Substitutions in an antibody Fv against a cupin domain-containing protein

The starting design is an antibody Fv that sits, mainly through its heavy chain, across strands and loops of a cupin domain-containing protein from Eubacteriales. All structures and binding effects described here are predicted by a model, and none is an experimental result.

Target sequence: MQLTFMSIPVGYDIGAENHPSQDQYFCVVDGDGVIYMGDSPYELFYSQPVDNGCAVLIPANIWHNLINTGNRPLKIYCIYSPIVHLPETVHWTKRDSDLEK

Starting design: VH: EVQLVESGGGLVQPGGSLRLSCAASGFDIETQGVHWVRQAPGKGLEWVAYIFLIISRTDYADSVKGRFTISADTSKNTAYLQMNSLRAEDTAVYYCSRDALISVYQRYLLYWGQGTLVTVSS VL: DIQMTQSPSSLSASVGDRVTITCRASQAIDDYLAWYQQKPGKAPKLLIYAASNLLSGVPSRFSGSGSGTDFTLTISSLQPEDFATYYCQSGHGQLTFGQGTKVEIK

Here is the predicted structure of the unmutated complex.
């Protein structure tokens, strides 16, 4: 489990991304934004406004982007956790250590 | 299925005005960026204007600033290009296109309409 | 404003040839570059975004490379349907297109 904090400037986004091996949870600490989700980085048709206290779960392999649509920095914290059935990390722990470099 | 259909092209005298429409289907123009791109006969592509309503952003090429205005009507899912003070060099096929929305820093034109011809001549 | 310079302006090639088109940006644009194909009387079609990522449905004989200022589109084995005009486009800042490269049958 990994915890990160982000601050997204007004009118900026995080860029389309996908986490093939991890579920992602984020919560809006302060600000207003729109979360986009979809099956490819250029087809993010699903969208939902988010603001203070909103929590979003993004399943593994879902492309997403978050855009600051407000007038102040969009501050979030994220928690990443592996999928329960991700035995790749169990079966190939030596490889995981090598890839971290 | 994403579609964009341009309309409103035609013949107009220099100094005149024309409004182009871009009717969108298969996506919501409020949440996706829309561009206008033109191509003069036998020439290359020139970006003209951009609207992204959800972040209240519009941008224009220097060649059209002050003369052209991009807007949108979300109830009709339609973008518009109001072209004023038209000049002969504005003669082109005008395409509307949907942004790929990879990032607000990276603009790529994924879906295109068929284009509508604007001819500015006396 | 970023200027995009394509080379060559036109080329003649035969089916099966390897074709290379280059694009240079007037300043660094990371990998924020797209390639488009346009056939006469048709709208452009996006082939490649972020310099090297092929869109779904684009044949694997197309590839893109480069970052910074110098970019290349390669068609590994030209097919009859590939005779068209190709444009690069900076996705950084205001969109700017290269002047185009016409690929003609020899």
């Amino acid at each position: 489990m990994q915890l990160t904090f982000m601050s997204i400037p007004v009118g900026y986004d995080i860029g389309a991304e996908n986490h093939p091996s991890q579920d992602q949870y984020f919560c809006v600490v302060d600000g207003d934004g729109v979360i986009y989700m979809g099956d490819s980085p250029y087809e993010l048709f699903y969208s939902q406004p988010v603001d203070n206290g909103c929590a979003v779960l993004i399943p593994a392999n879902i492309w997403h982007n978050l855009i600051n649509t407000g007038n102040r920095p969009l501050k979030i914290y994220c928690i990443y956790s592996p999928i329960v059935h991700l035995p790749e990390t169990v079966h190939w722990t030596k490889r995981d250590s090598d890839l971290e470099k | 299925e994403v579609q964009l259909v341009e309309s409103g092209g035609g013949l107009v005298q220099p100094g005149g005005s024309l409004r182009l429409s871009c009717a969108a289907s298969g996506f919501d123009i409020e949440t996706q960026g829309v561009h206008w791109v033109r191509q003069a006969p036998g020439k290359g592509l020139e970006w003209v204007a951009y609207i992204f309503l959800i972040i209240s952003r519009t941008d224009y090429a220097d060649s059209v600033k002050g003369r052209f205005t991009i807007s949108a009507d979300t109830s009709k899912n339609t973008a518009y290009l109001q072209m004023n003070s038209l000049r002969a060099e504005d003669t082109a096929v005008y395409y509307c296109s949907r942004d790929a929305l990879i990032s607000v820093y990276q603009r790529y034109l994924l879906y295109w309409g068929q284009g509508t011809l604007v001819t500015v001549s006396s | 404003d970023i200027q995009m310079t394509q080379s060559p302006s036109s080329l003649s090639a035969s089916v099966g040839d390897r074709v290379t088109i280059t694009c240079r940006a007037s300043q660094a644009i990371d990998d924020y570059l797209a390639w488009y194909q346009q056939k006469p009387g048709k709208a452009p079609k996006l082939l490649i975004y972020a310099a090297s990522n092929l869109l779904s449905g684009v044949p694997s004989r197309f590839s893109g490379s480069g970052s910074g200022t110098d970019f290349t589109l390669t068609i590994s084995s030209l097919q009859p349907e590939d005779f068209a005009t190709y444009y690069c486009q900076s996705g950084h800042g205001q969109l700017t297109f290269g002047q185009g490269t016409k690929v003609e049958i020899k």

Binder residues carry H: (heavy chain) or L: (light chain), target residues have no prefix, and numbering is sequential along each chain. CDR-H1 meets Y36, L44 and F45, while CDR-H2 covers V34, I67 and T69. CDR-H3 runs along the loop from Y12 to A16, rests against Y36 and engages E43 through H:R98 and H:Y111. Both chains gather around Y42. Each design is made from, and compared with, the best so far, called the incumbent.

1. H:I54V + H:V104L improves predicted binding, and this design becomes the incumbent. The longer H:L104 keeps its contacts with Y12 and D13, including a backbone hydrogen bond, and also reaches I67. H:V54 retains V34 but loses T69, and H:T31 no longer rests against Y36. The added hydrophobic contact plausibly outweighs these losses, although neither substitution is tested alone.

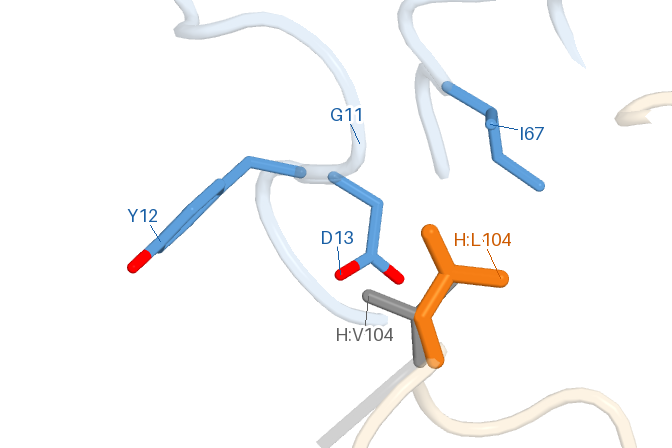
H:V104L beside G11, Y12, D13 and I67, with the old side chain gray, the new one orange and target residues blue. Only one of the repeated predictions is pictured each time, with dashes for its possible hydrogen bonds; the text counts only contacts that most of the models share.

2. With H:Q32K + H:I102V, predicted binding is essentially unchanged, and the incumbent stays. Lysine hydrogen-bonds to the L44 backbone as glutamine does. Valine, β-branched like isoleucine, preserves both the main-chain hydrogen bond with A16 and the contact with Y42, which H:A100 now also meets. The replacements appear to do the same work as the originals.

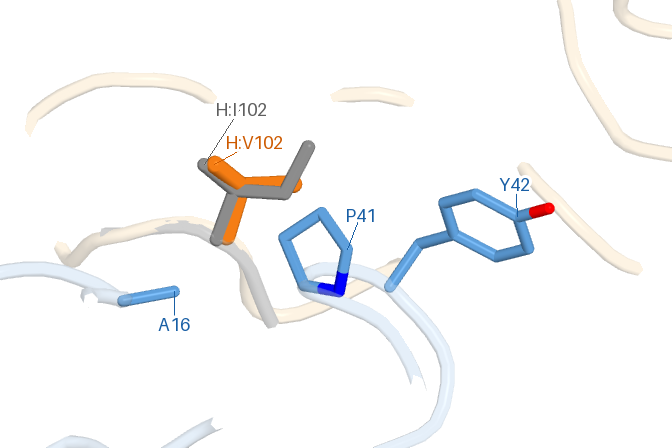
H:I102V with A16, P41 and Y42.

3. H:Q32L + H:F52L + H:L101P is predicted to bind much more weakly and is discarded. H:L32 lies against Y36, but its side chain cannot hydrogen-bond to L44. H:L52 loses I67, and H:P101 exchanges Y36 and I67 for L44. New contacts elsewhere with Y36, T69 and Y42 do not compensate. Reduced coverage of I67, the missing hydrogen bond and proline's constraint on CDR-H3 could all contribute.

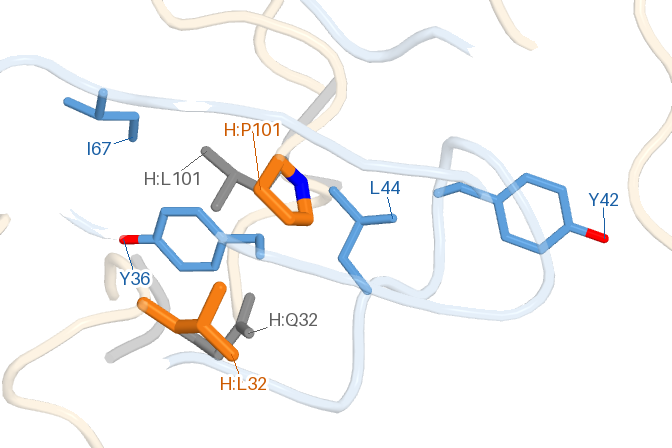
H:L101P and H:Q32L among Y36, Y42, L44 and I67.

4. H:L101F + H:I102V + H:Y105F ranks about level with the incumbent, which is retained. H:F101 spans Y36 and I67 as leucine does, and H:F105 still lies against Y12 without the hydroxyl. H:V102 keeps its bond with A16, though here it loses Y42. These hydrophobic exchanges seem tolerated together but add no new interaction.

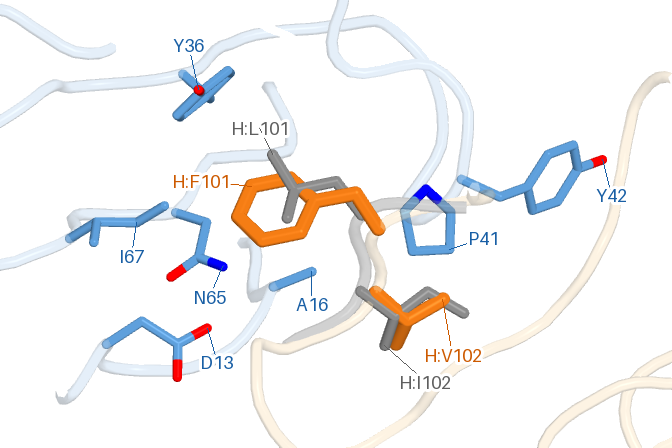
H:I102V and H:L101F with D13, A16, Y36, P41, Y42, N65 and I67.

5. For H:F52G + H:L104R + H:L110I, predicted binding is far weaker, and nothing is carried forward. Glycine removes the ring that covers I67. H:R104 only grazes V10 and Y12, giving up leucine's fit against Y12, D13 and I67 and the backbone bond to D13. Despite its positive charge, it forms no salt bridge with that aspartate. H:I110 still meets Y42, so the other two substitutions are the likelier causes.

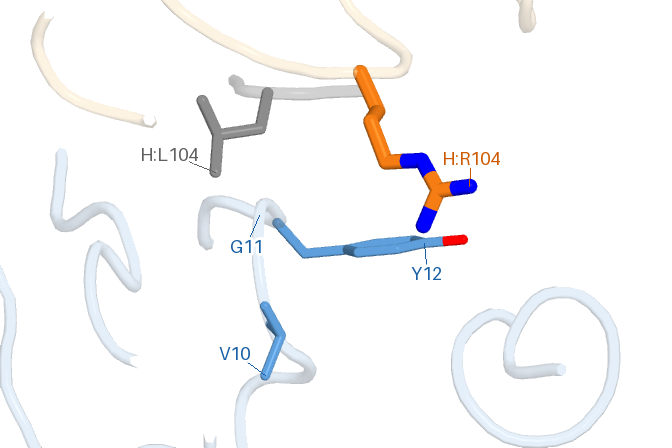
H:L104R near V10, G11 and Y12, with the old binder laid onto the new pose.

6. H:V54M + H:R98N sharply reduces predicted binding and is set aside. Methionine contacts V34 just as valine does. The short, neutral H:N98, however, has no stable contact with the target, whereas arginine supplies a hydrogen bond to the Y42 backbone and a salt bridge with E43. That loss probably matters more than the contacts gained between H:T31 and Y36 and between H:Q32 and F45.

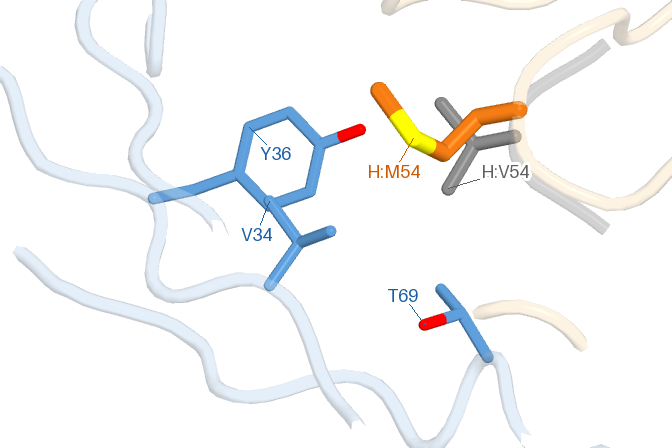
H:V54M beside V34, Y36 and T69.

7. H:F52H + H:L101F ranks far lower, leaving the incumbent in place. The smaller, more polar histidine fails to hold I67, while H:F101 maintains Y36 and I67 and H:I102 gains P41. Because H:L101F is tolerated in design 4, the loss of H:F52 is the likely cause. Designs 3 and 5 also fit a preference for phenylalanine against this hydrophobic strand residue.

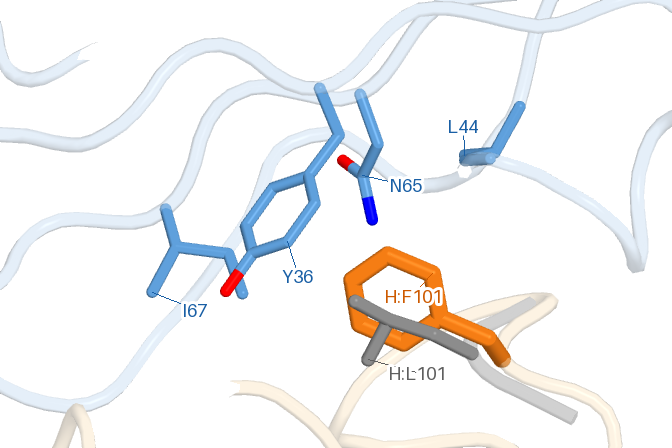
H:L101F with Y36, L44, N65 and I67.

8. Predicted binding is weaker with H:T31Y + H:I55K, and the pair is not adopted. H:Y31 keeps the backbone hydrogen bond to Y36 and spreads its ring over V34, Y36, S47 and P49. H:K55 trades isoleucine's contact with T69 for a hydrogen bond to the N68 backbone, while H:V54 picks up T69. The contacts alone do not explain the decline; a cost for partly desolvating the lysine is one possibility.

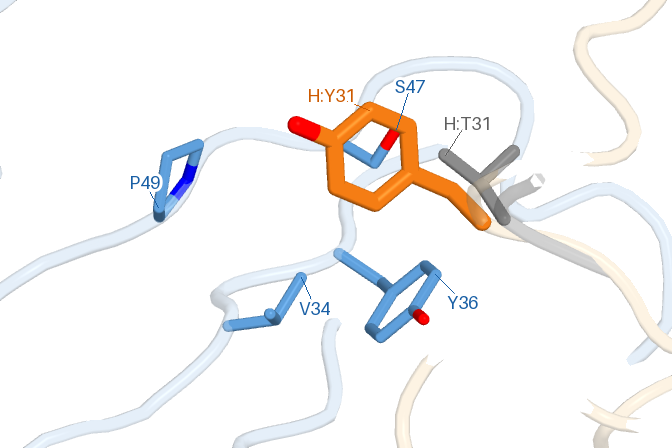
H:T31Y with V34, Y36, S47 and P49.

9. H:I55Y + L:L55D is predicted to bind far more weakly, so the incumbent stands. In the incumbent, H:I55 touches T69 and L:L55 lies against Y42. The substituted Fv cannot be placed reliably on the target, so its contacts are unknown. Either extra bulk near T69 or a carboxylate beside the Y42 ring might be responsible.

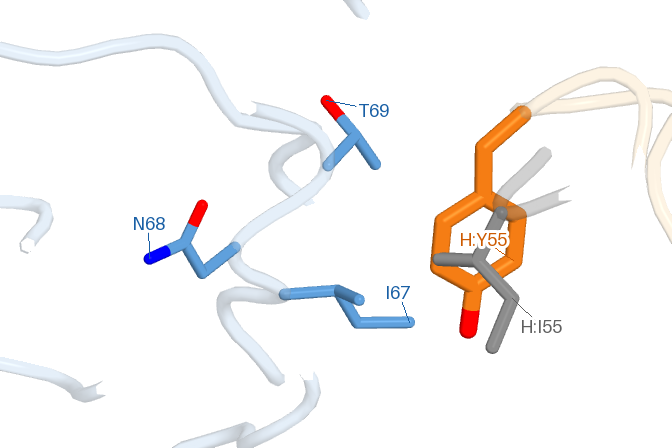
H:I55Y near I67, N68 and T69.

10. H:T31Y + H:I102V + L:L55I is predicted to bind more tightly and becomes the incumbent. H:Y31 adds contacts with V34, S47 and P49 while retaining its backbone bond to Y36. H:V102 and L:I55 preserve their predecessors' interactions, H:V54 regains T69, and H:A100 meets Y42. The tyrosine's broad coverage of the strands is a plausible source of the gain, which would point to H:I55K as the liability in design 8, but no design isolates it.

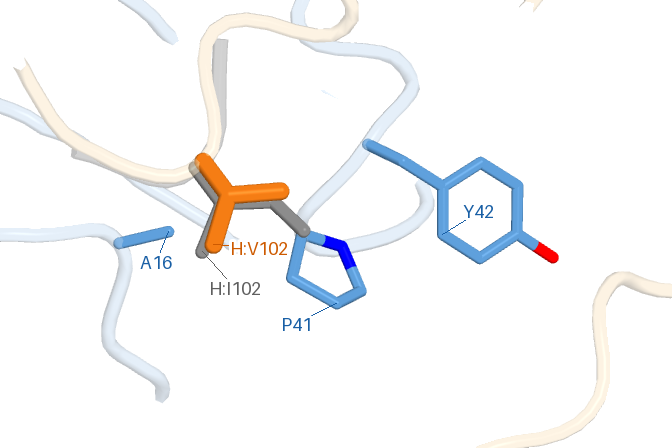
H:I102V alongside A16, P41 and Y42.

11. H:R98Y + H:A100V + L:Y49D leaves predicted binding about the same and is not carried forward. H:Y98 loses the E43 salt bridge but still hydrogen-bonds to the Y42 backbone and adds contact with F45, as do H:V2 and H:F27. H:V100 stays against Y42, and H:Y31 gains Y36. L:D49 gives up P41 but keeps Y42 and hydrogen-bonds to it, while L:S56 loses its own bond there. Gains and losses appear to balance, suggesting that the salt bridge is replaceable in this setting.

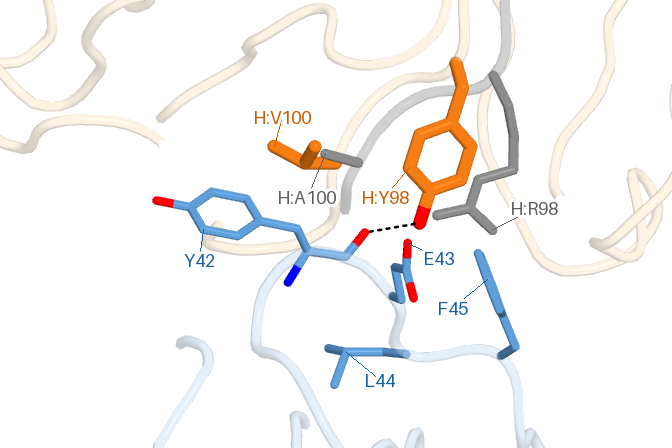
H:R98Y and H:A100V with Y42, E43, L44 and F45.

12. Predicted binding is greatly reduced by H:V102D + H:S103G, and both are dropped. H:D102 merely brushes A16 and P41, losing the main-chain bond with A16 and valine's contact with Y42. H:R98 also loses its bond to Y42, although H:Y31 gains Y36. H:G103, like the serine it replaces, makes only glancing contact. A charge in a nonpolar site probably unseats this part of CDR-H3, and glycine's flexibility may add to the cost.

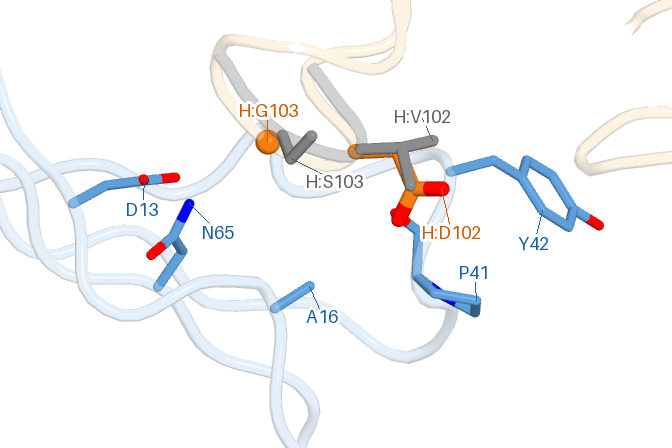
H:V102D and H:S103G near D13, A16, P41, Y42 and N65, with the old binder laid onto the new pose.

13. With H:Q32K + H:Y105S, predicted binding is stronger, and this design takes over as the incumbent. H:K32 keeps the hydrogen bond to the L44 backbone and now lies against Y36, as does H:Y31. The small H:S105 gives up Y12, and H:A100 loses Y42. Fuller enclosure of Y36 may explain the gain. However, H:Q32K brings neither that contact nor an evident benefit in design 2, so its value may depend on H:Y31, or the serine may help in a way the contacts do not show.

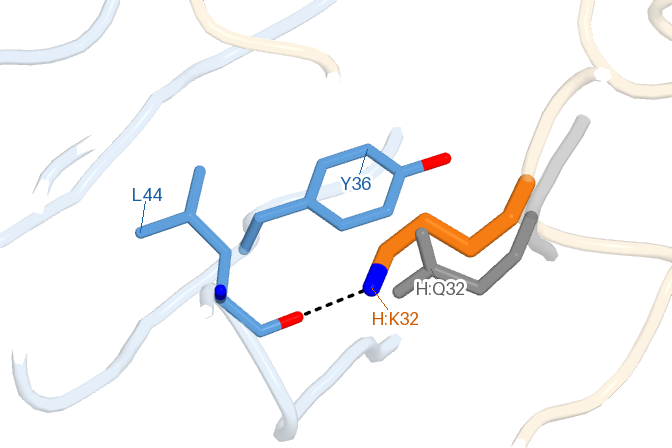
H:Q32K beside Y36 and L44.

14. H:L104F + L:Y49S ranks much lower and is discarded. H:F104 touches G11 as well as Y12, D13 and I67, but the backbone hydrogen bond to D13 disappears. L:S49 keeps contact with Y42 and adds a hydrogen bond to it, while the bond from L:S56 is lost. Contacts gained by H:I55 with T69 and H:A100 with Y42 do not make up the difference. Since design 11 tolerates losing the L:S56 bond, displacement of the CDR-H3 backbone by the larger ring is a reasonable, unproven explanation.

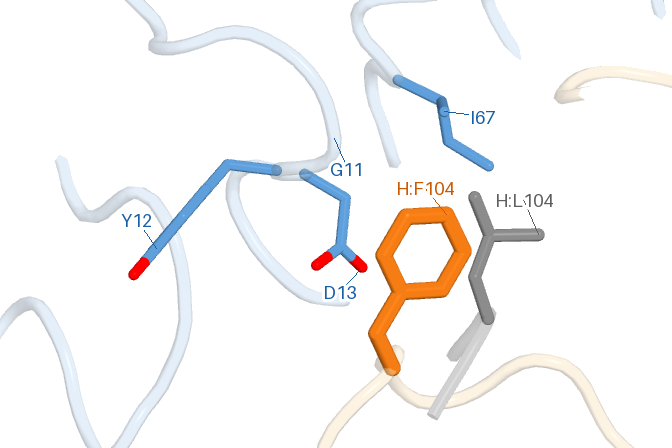
H:L104F with G11, Y12, D13 and I67.

15. H:R98N + H:S103T is predicted to bind more weakly, and the incumbent is kept. Asparagine again forfeits the Y42 hydrogen bond and the E43 salt bridge, and only skims F45. H:T103, like serine, remains at the margin of D13, G15 and N65, and also brushes A16. H:K32 exchanges Y36 for F45, which H:V2 and H:F27 also meet. As in design 6, the lost polar interactions of H:R98 are the probable cause.

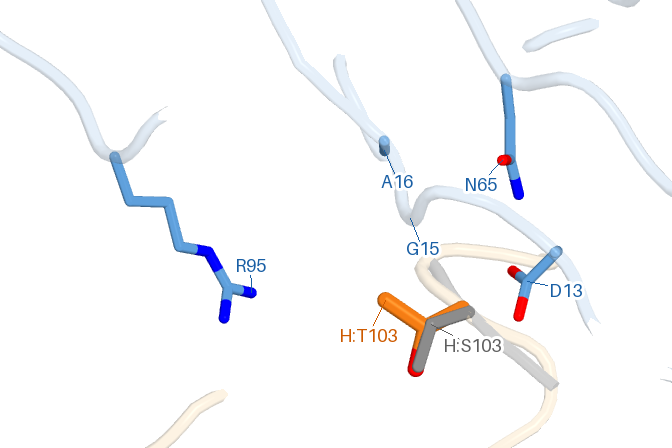
H:S103T near D13, G15, A16, N65 and R95.

The best design overall is design 13, which carries H:T31Y + H:Q32K + H:I54V + H:I102V + H:V104L + H:Y105S + L:L55I. It ranks far higher than the starting design, and its interface is predicted with confidence.

Final design: VH: EVQLVESGGGLVQPGGSLRLSCAASGFDIEYKGVHWVRQAPGKGLEWVAYIFLVISRTDYADSVKGRFTISADTSKNTAYLQMNSLRAEDTAVYYCSRDALVSLSQRYLLYWGQGTLVTVSS VL: DIQMTQSPSSLSASVGDRVTITCRASQAIDDYLAWYQQKPGKAPKLLIYAASNLISGVPSRFSGSGSGTDFTLTISSLQPEDFATYYCQSGHGQLTFGQGTKVEIK

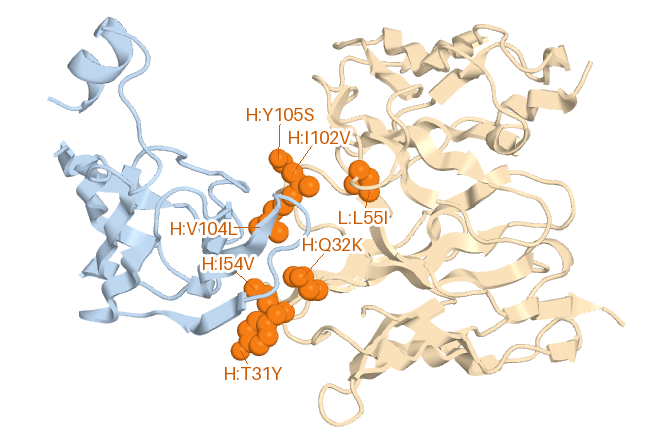
The whole final complex, with the target pale blue, the binder pale orange and side chains that differ from the start as orange spheres.

On the target's strands, the predictions favor hydrophobic coverage of I67 by phenylalanine at H:52, leucine or phenylalanine at H:101, and leucine at H:104, with valine at H:54 near V34 and T69. Around Y36, they favor tyrosine at H:31 together with lysine at H:32, which also hydrogen-bonds to the L44 backbone. On the loops, they favor aliphatic side chains around Y42 at H:102, H:110 and L:55, and intact backbone hydrogen bonds from H:102 to A16 and from H:104 to D13. H:98 is best served by a side chain long enough to hydrogen-bond to the Y42 backbone, either arginine, which also pairs with E43, or tyrosine in the combination tested. H:105 need not be aromatic.

The predictions argue against replacing H:F52 with smaller residues, shortening H:98 to asparagine, placing arginine or phenylalanine at H:104, and introducing charge at H:102. Proline at H:101, lysine or tyrosine at H:55 and aspartate at L:55 are also suspect. Every design combines substitutions, so each of these preferences remains an inference.